Biochemist: The target is a Rap1a immunity protein domain-containing protein from Betaproteobacteria.

Target sequence: MYMNVRRFMLILCVFAAGIAPSHAEQIQKQFITSQEVREWSMSSDADIRNKFSGFVLGIHDAFNELFFCTQSSVSGLDIELTARAYLSANSQLRHKSGADVIRQSLSDAYKCGKR

Starting nanobody: EVQLVESGGGVVQPGGSLRLSCAASGFTFRNYAMYWYRQAAGIERELIASILRFGVKYYVKSVKGRFTISRDNSENTMYLQMNSLRAEDTGLYYCAKASLDSSSDGSLGTDFFDYWGQGTLVTVSS

Computed backbone of the complex, before any changes:
Amino acid sequence: MYMNVRRFMLILCVFAAGIAPSHAEQIQKQFITSQEVREWSMSSDADIRNKFSGFVLGIHDAFNELFFCTQSSVSGLDIELTARAYLSANSQLRHKSGADVIRQSLSDAYKCGKR
Amino acid sequence: EVQLVESGGGVVQPGGSLRLSCAASGFTFRNYAMYWYRQAAGIERELIASILRFGVKYYVKSVKGRFTISRDNSENTMYLQMNSLRAEDTGLYYCAKASLDSSSDGSLGTDFFDYWGQGTLVTVSS
Repeated sequence: MYMNVRRFMLILCVFAAGIAPSHAEQIQKQFITSQEVREWSMSSDADIRNKFSGFVLGIHDAFNELFFCTQSSVSGLDIELTARAYLSANSQLRHKSGADVIRQSLSDAYKCGKR
Repeated sequence: EVQLVESGGGVVQPGGSLRLSCAASGFTFRNYAMYWYRQAAGIERELIASILRFGVKYYVKSVKGRFTISRDNSENTMYLQMNSLRAEDTGLYYCAKASLDSSSDGSLGTDFFDYWGQGTLVTVSS
């Protein structure tokens, strides 16, 4: 009986792993939504806008040259304005991960060249 | 000192087209993100289209595919081509400029305020 419980627990772990791959994005742990990031960018409180700036530039630095490519002429403010404009234009994405939506905005705007 | 002057509004039937212009002066136009806002009666202004310094464009869902934002940096002018107009598009259309020069070391934390023109009226009536 106890051996069956241990085998059952192992089977449940395997089934859970087998079920999760097709829906990983739906069950992935996320702390910050796209709507929250958009609200930060529009806040009248400079400390909250600085939270937006830090979040967006952090995502830029983490993924630059991996999903998008910013040339030396592109300023940090260009990146922040790109993210804010994309968030404002795509309110239907409000429940999506803030980090994913910002990464997508930069991927759309700053494509890597083959030259 | 900064001036944004909208023009090209008017009365049009549903399905019609209009082209709005925003003549800008008093700043280095090519360095700034520019926006179109609209305001229907009794509603807050809504951002409908953006054009960034390097020409990246965004549209809200309600106008995407029907409206086209563009800029001519040599003429210091932004445009909004509006096609397939609907009654819901009726409102006052504002040109707006980002507060900060994007080529600077600024950030959104240092300055928040965008600048608006006086607007141009678009009426879509049957």

Structural biologist: The structures and outcomes discussed here are computed predictions, plausible but untested by experiment.

Biochemist: Numbering each chain sequentially, what does Ala98Leu do in the binder's CDR3?

Structural biologist: Predicted affinity decreases sharply. Ala98 has no stable target contact, and with leucine the binder cannot be placed reliably. There may be too little room for the larger side chain.

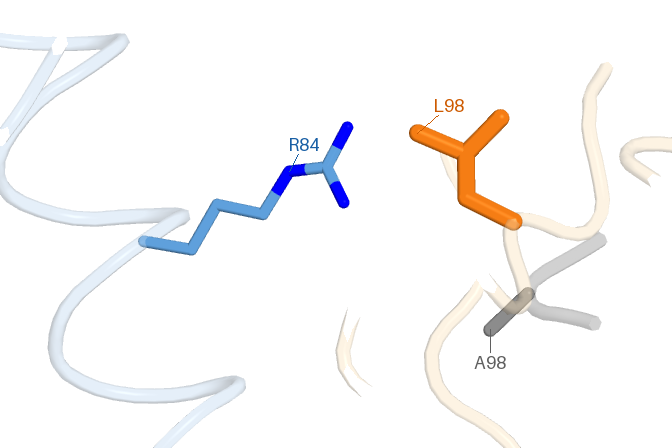
Ala98Leu near target Arg84, with the old side chain gray, the new one orange and target residues blue. Dashes in these pictures mark polar contacts in a single prediction; a bond that most other predictions lack is treated as absent in the text.

Biochemist: And Leu100Tyr, in the same loop?

Structural biologist: It gives a poorer predicted binder. Either side chain rests against target Leu77, but binder Leu108 loses contact with target Leu81. The bulkier ring may disturb neighboring hydrophobic packing.

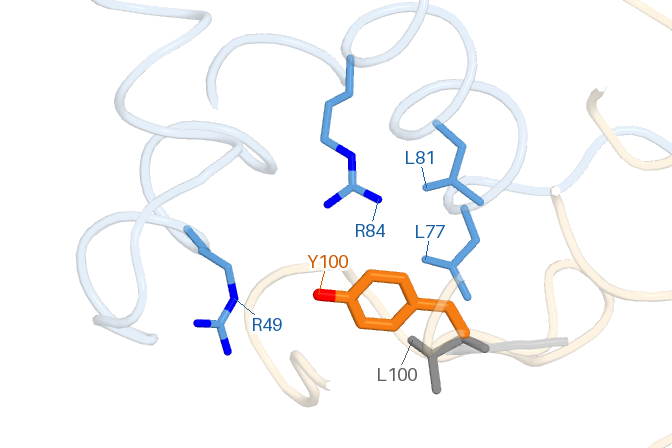
Leu100Tyr with target Arg49, Leu77, Leu81 and Arg84.

Biochemist: What about Tyr35Glu in CDR1?

Structural biologist: That is computed to be unfavorable. A hydrogen bond to target Arg84 becomes a salt bridge, but the binder shifts. Despite new packing against target Asp78 and Leu81, CDR3 loses its backbone hydrogen bonds to target Ser75 and Arg49 and its contact with Phe52. Those losses probably outweigh the charge pair.

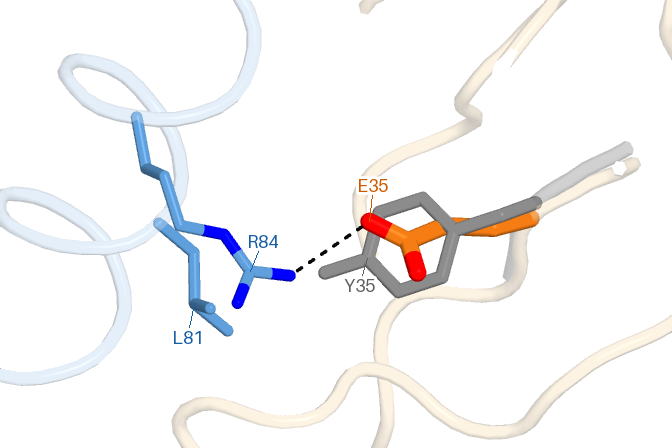
Tyr35Glu with target Leu81 and Arg84.

Biochemist: How does Leu52Tyr fare in CDR2?

Structural biologist: It is a far poorer predicted binder. Leu52 nestles against Leu81 and Thr82 on a target helix, whereas tyrosine yields no dependable complex. The site may be too snug for a large ring with a polar tip.

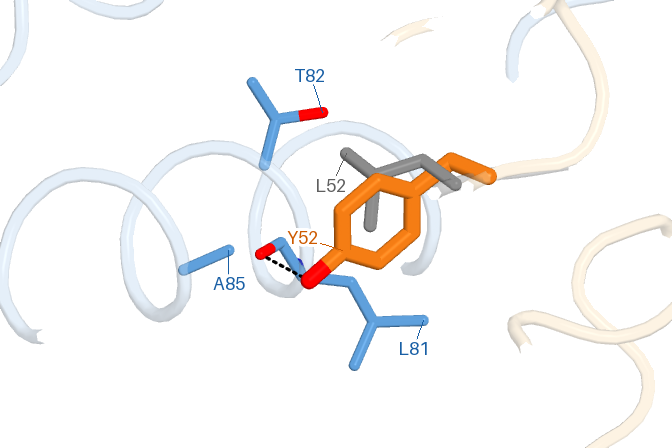
Leu52Tyr with target Leu81, Thr82 and Ala85.

Biochemist: And nearby Phe54Leu?

Structural biologist: Predicted affinity increases, and this replaces the starting design as the baseline. Phenylalanine lies against target loop residues Ser73 and Val74; leucine keeps only Val74. Meanwhile, binder Ser102 gains packing with target Leu77 and a hydrogen bond to Asp78, so the smaller side chain may let CDR3 settle better.

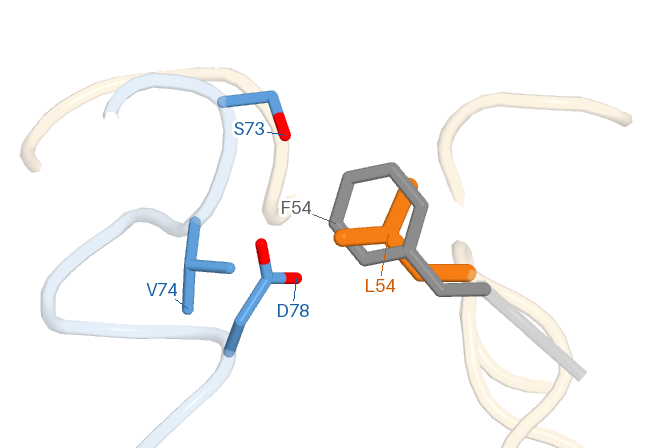
Phe54Leu with target Ser73, Val74 and Asp78.

Biochemist: What does Ala98Leu do on this baseline?

Structural biologist: It is again computed to be strongly unfavorable. Neither residue holds a target contact, but the binder moves. Its Leu47 meets target Ser88, while its Tyr35, Leu100 and Ser102 lose their respective contacts with target Arg84, Leu77 and Ser75. Bulk here seems to disrupt the interface indirectly.

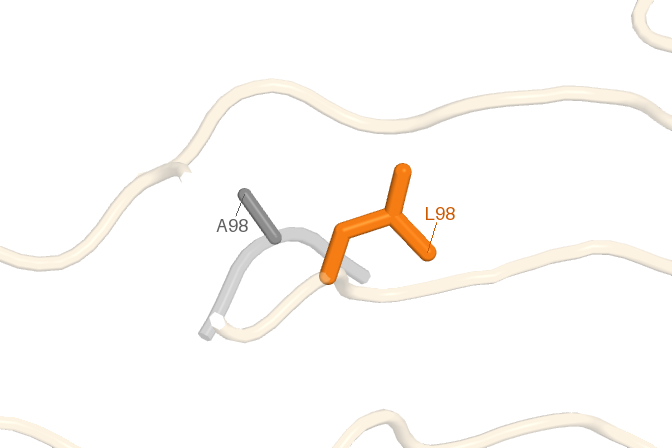
Ala98Leu, with the old binder superimposed on the new pose and no target residue close enough to draw.

Biochemist: What happens with Asp111Asn in CDR3?

Structural biologist: Predicted affinity decreases. Both residues only graze target Arg49. Removing the negative charge may weaken a longer-range attraction to that arginine.

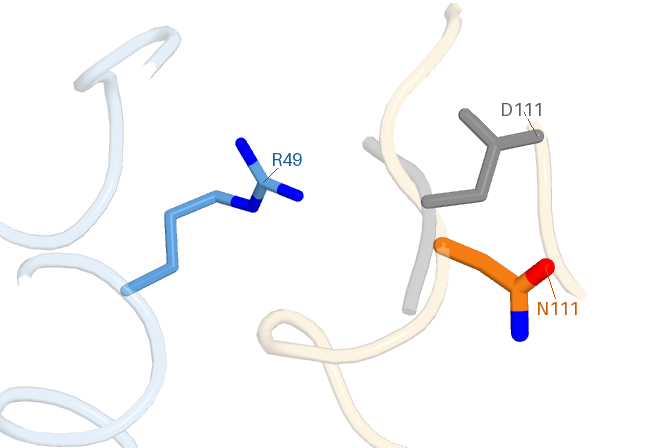
Asp111Asn with target Arg49.

Biochemist: And Asp111Lys?

Structural biologist: This too is a poorer predicted binder than the baseline, with the same marginal contact to target Arg49. Both trials fit a preference for negative charge, although the contacts alone explain neither.

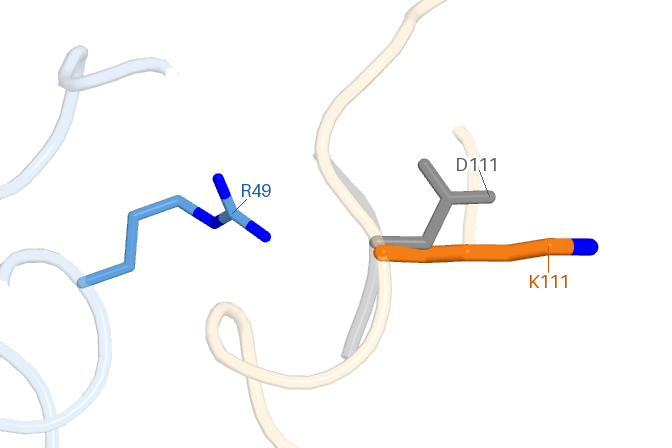
Asp111Lys with target Arg49.

Biochemist: How about Val56Ile + Lys57Thr + Ser107Thr?

Structural biologist: The combination is computed to be favorable and becomes the baseline. In CDR2, position 56 trades target Ala109 for Tyr110, whose ring could suit the larger isoleucine, while position 57 still makes no lasting contact. In CDR3, Thr107 brushes target Asn50, Ser53, Leu77 and Glu80, as serine does. Binder Tyr58 loses target Thr82, and binder Asp114 loses its salt bridge to target Arg84. No single edit can take credit for the net gain.

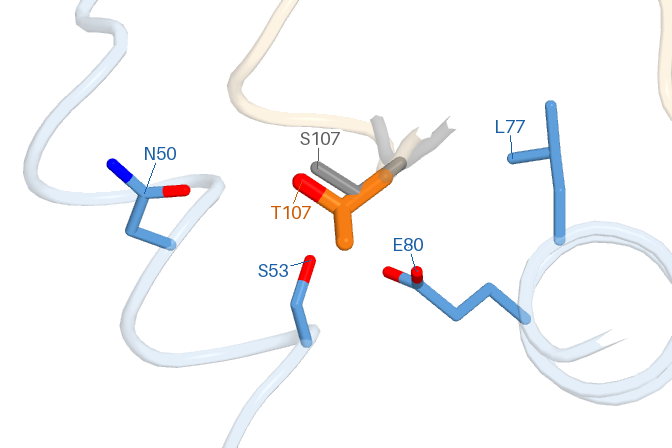
Ser107Thr with target Asn50, Ser53, Leu77 and Glu80.

Biochemist: What comes of Leu52Phe + Arg53Trp + Phe112Tyr?

Structural biologist: Predicted affinity decreases greatly. In the baseline, Leu52 sits against target Leu81 and Thr82, Arg53 bonds to target Ser73 and Asp78, and Phe112 in CDR3 leans on target Arg49. The variant has no reliable binding arrangement, and this trial cannot apportion the blame.

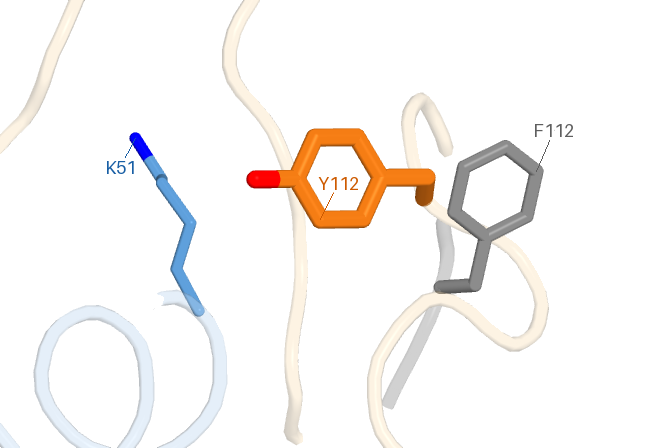
Phe112Tyr with target Lys51, the old binder superimposed on the new pose.

Biochemist: And Tyr58Ala + Tyr59Thr + Ser102Arg?

Structural biologist: Together they make a poorer predicted binder. In CDR2, Tyr58 covers target Ala85, Tyr86 and Ala89, but alanine reaches only Ala85; position 59 skims target Ala89 either way. Arg102 forms a salt bridge with target Glu80 in place of serine's contacts with Ser75, Leu77 and Asp78. The binder shifts, and its Phe112 leaves target Arg49. The new charge pair apparently cannot cover the combined losses.

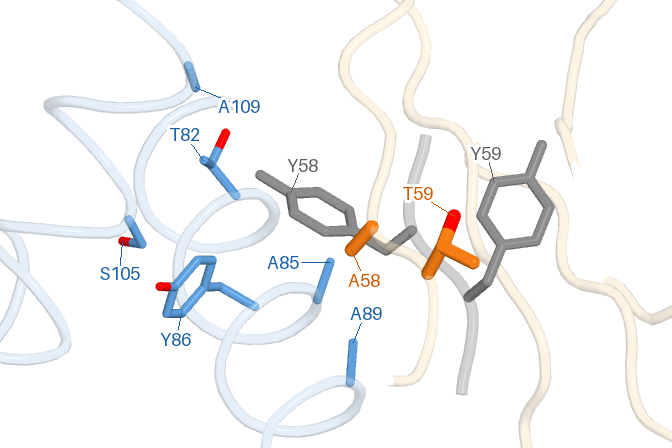
Tyr58Ala + Tyr59Thr with target Thr82, Ala85, Tyr86, Ala89, Ser105 and Ala109.

Biochemist: What does Arg53Trp do alone?

Structural biologist: It is computed to be highly unfavorable, leaving the binder's placement uncertain. Arginine donates a hydrogen bond to the backbone of target Ser73 and forms a salt bridge with Asp78. Tryptophan lacks the charge and flexibility that this pairing probably needs.

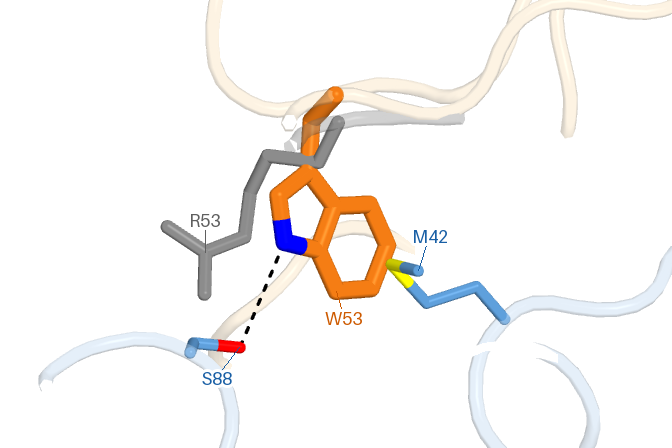
Arg53Trp with target Met42 and Ser88, the old binder superimposed on the new pose.

Biochemist: And Ser102Leu?

Structural biologist: The result is a much poorer predicted binder, with no well-defined complex. Ser102 touches target Leu77 and hydrogen-bonds to Ser75 through its backbone and to Asp78 through its hydroxyl. Leucine removes that hydroxyl and may crowd the backbone away.

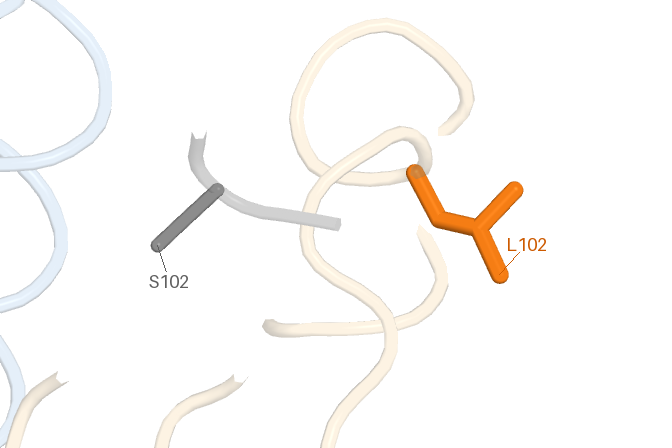
Ser102Leu, with the old binder superimposed on the new pose and no target residue close enough to draw.

Biochemist: What about Thr110Ser in CDR3?

Structural biologist: This is a better predicted binder and is carried forward. Neither residue steadily touches the target, but binder Thr107 gains a hydrogen bond to target Asn50. Dropping a methyl group may let the loop adjust.

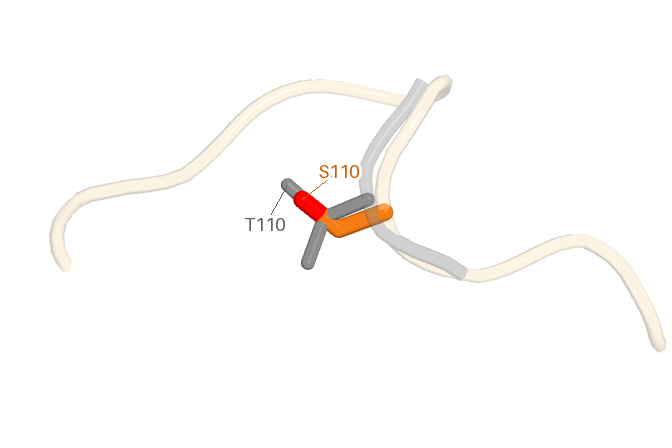
Thr110Ser, with no target residue close enough to draw.

Biochemist: And Asp114Glu, further along CDR3?

Structural biologist: Predicted affinity increases, and the edit is kept. The baseline's aspartate scarcely reaches target Arg84; glutamate restores the salt bridge, plausibly through its extra methylene. The backbones of binder Gly109 and Ser110 gain hydrogen bonds to target Ser53 and Arg49, respectively. Binder Phe112 moves from target Ser44 and Arg49 onto Leu81, while binder Thr107 gives up its bond to target Asn50.

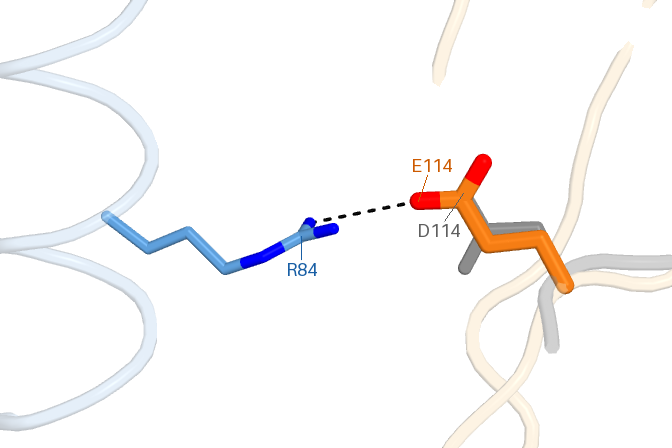
Asp114Glu with target Arg84.

Biochemist: Which design is best overall?

Structural biologist: The one carrying Phe54Leu + Val56Ile + Lys57Thr + Ser107Thr + Thr110Ser + Asp114Glu. It is a far better predicted binder than the start, with a confidently modelled interface.

Final sequence: EVQLVESGGGVVQPGGSLRLSCAASGFTFRNYAMYWYRQAAGIERELIASILRLGITYYVKSVKGRFTISRDNSENTMYLQMNSLRAEDTGLYYCAKASLDSSSDGTLGSDFFEYWGQGTLVTVSS

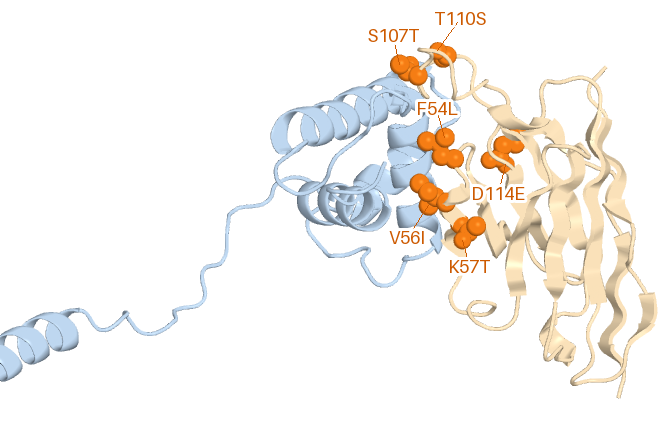
The whole final complex, with the target pale blue, the binder pale orange and side chains that differ from the start as orange spheres.

Biochemist: So what does this target want from a binder?

Structural biologist: The predictions favor hydrophobic packing from CDR2 and CDR3, secured by well-placed polar groups. In CDR2, that means aliphatic side chains: Leu52 on target Leu81 and Thr82, Leu54 on target Val74, and Ile56 on target Tyr110. Binder Tyr58 adds a ring against target Ala85 and Tyr86, although the evidence at 56 and 58 comes only from combined edits. In CDR3, Leu100 meets target Leu77, Phe112 meets target Leu81, and Leu108 lies against target Ser41, Phe52 and Arg84.

The favored polar partners are arginine at 53 and a small hydroxyl side chain at 102 for target Asp78, and glutamate at 114 for target Arg84, supported by backbone hydrogen bonds from binder residues 102 and 108 to 110. The predictions also favor keeping binder positions 98 and 110 small and 111 acidic. They argue against tyrosine at 52 or 100, tryptophan at 53, leucine at 98 or 102, and new salt bridges that cost existing hydrogen bonds and packing, as with glutamate at 35.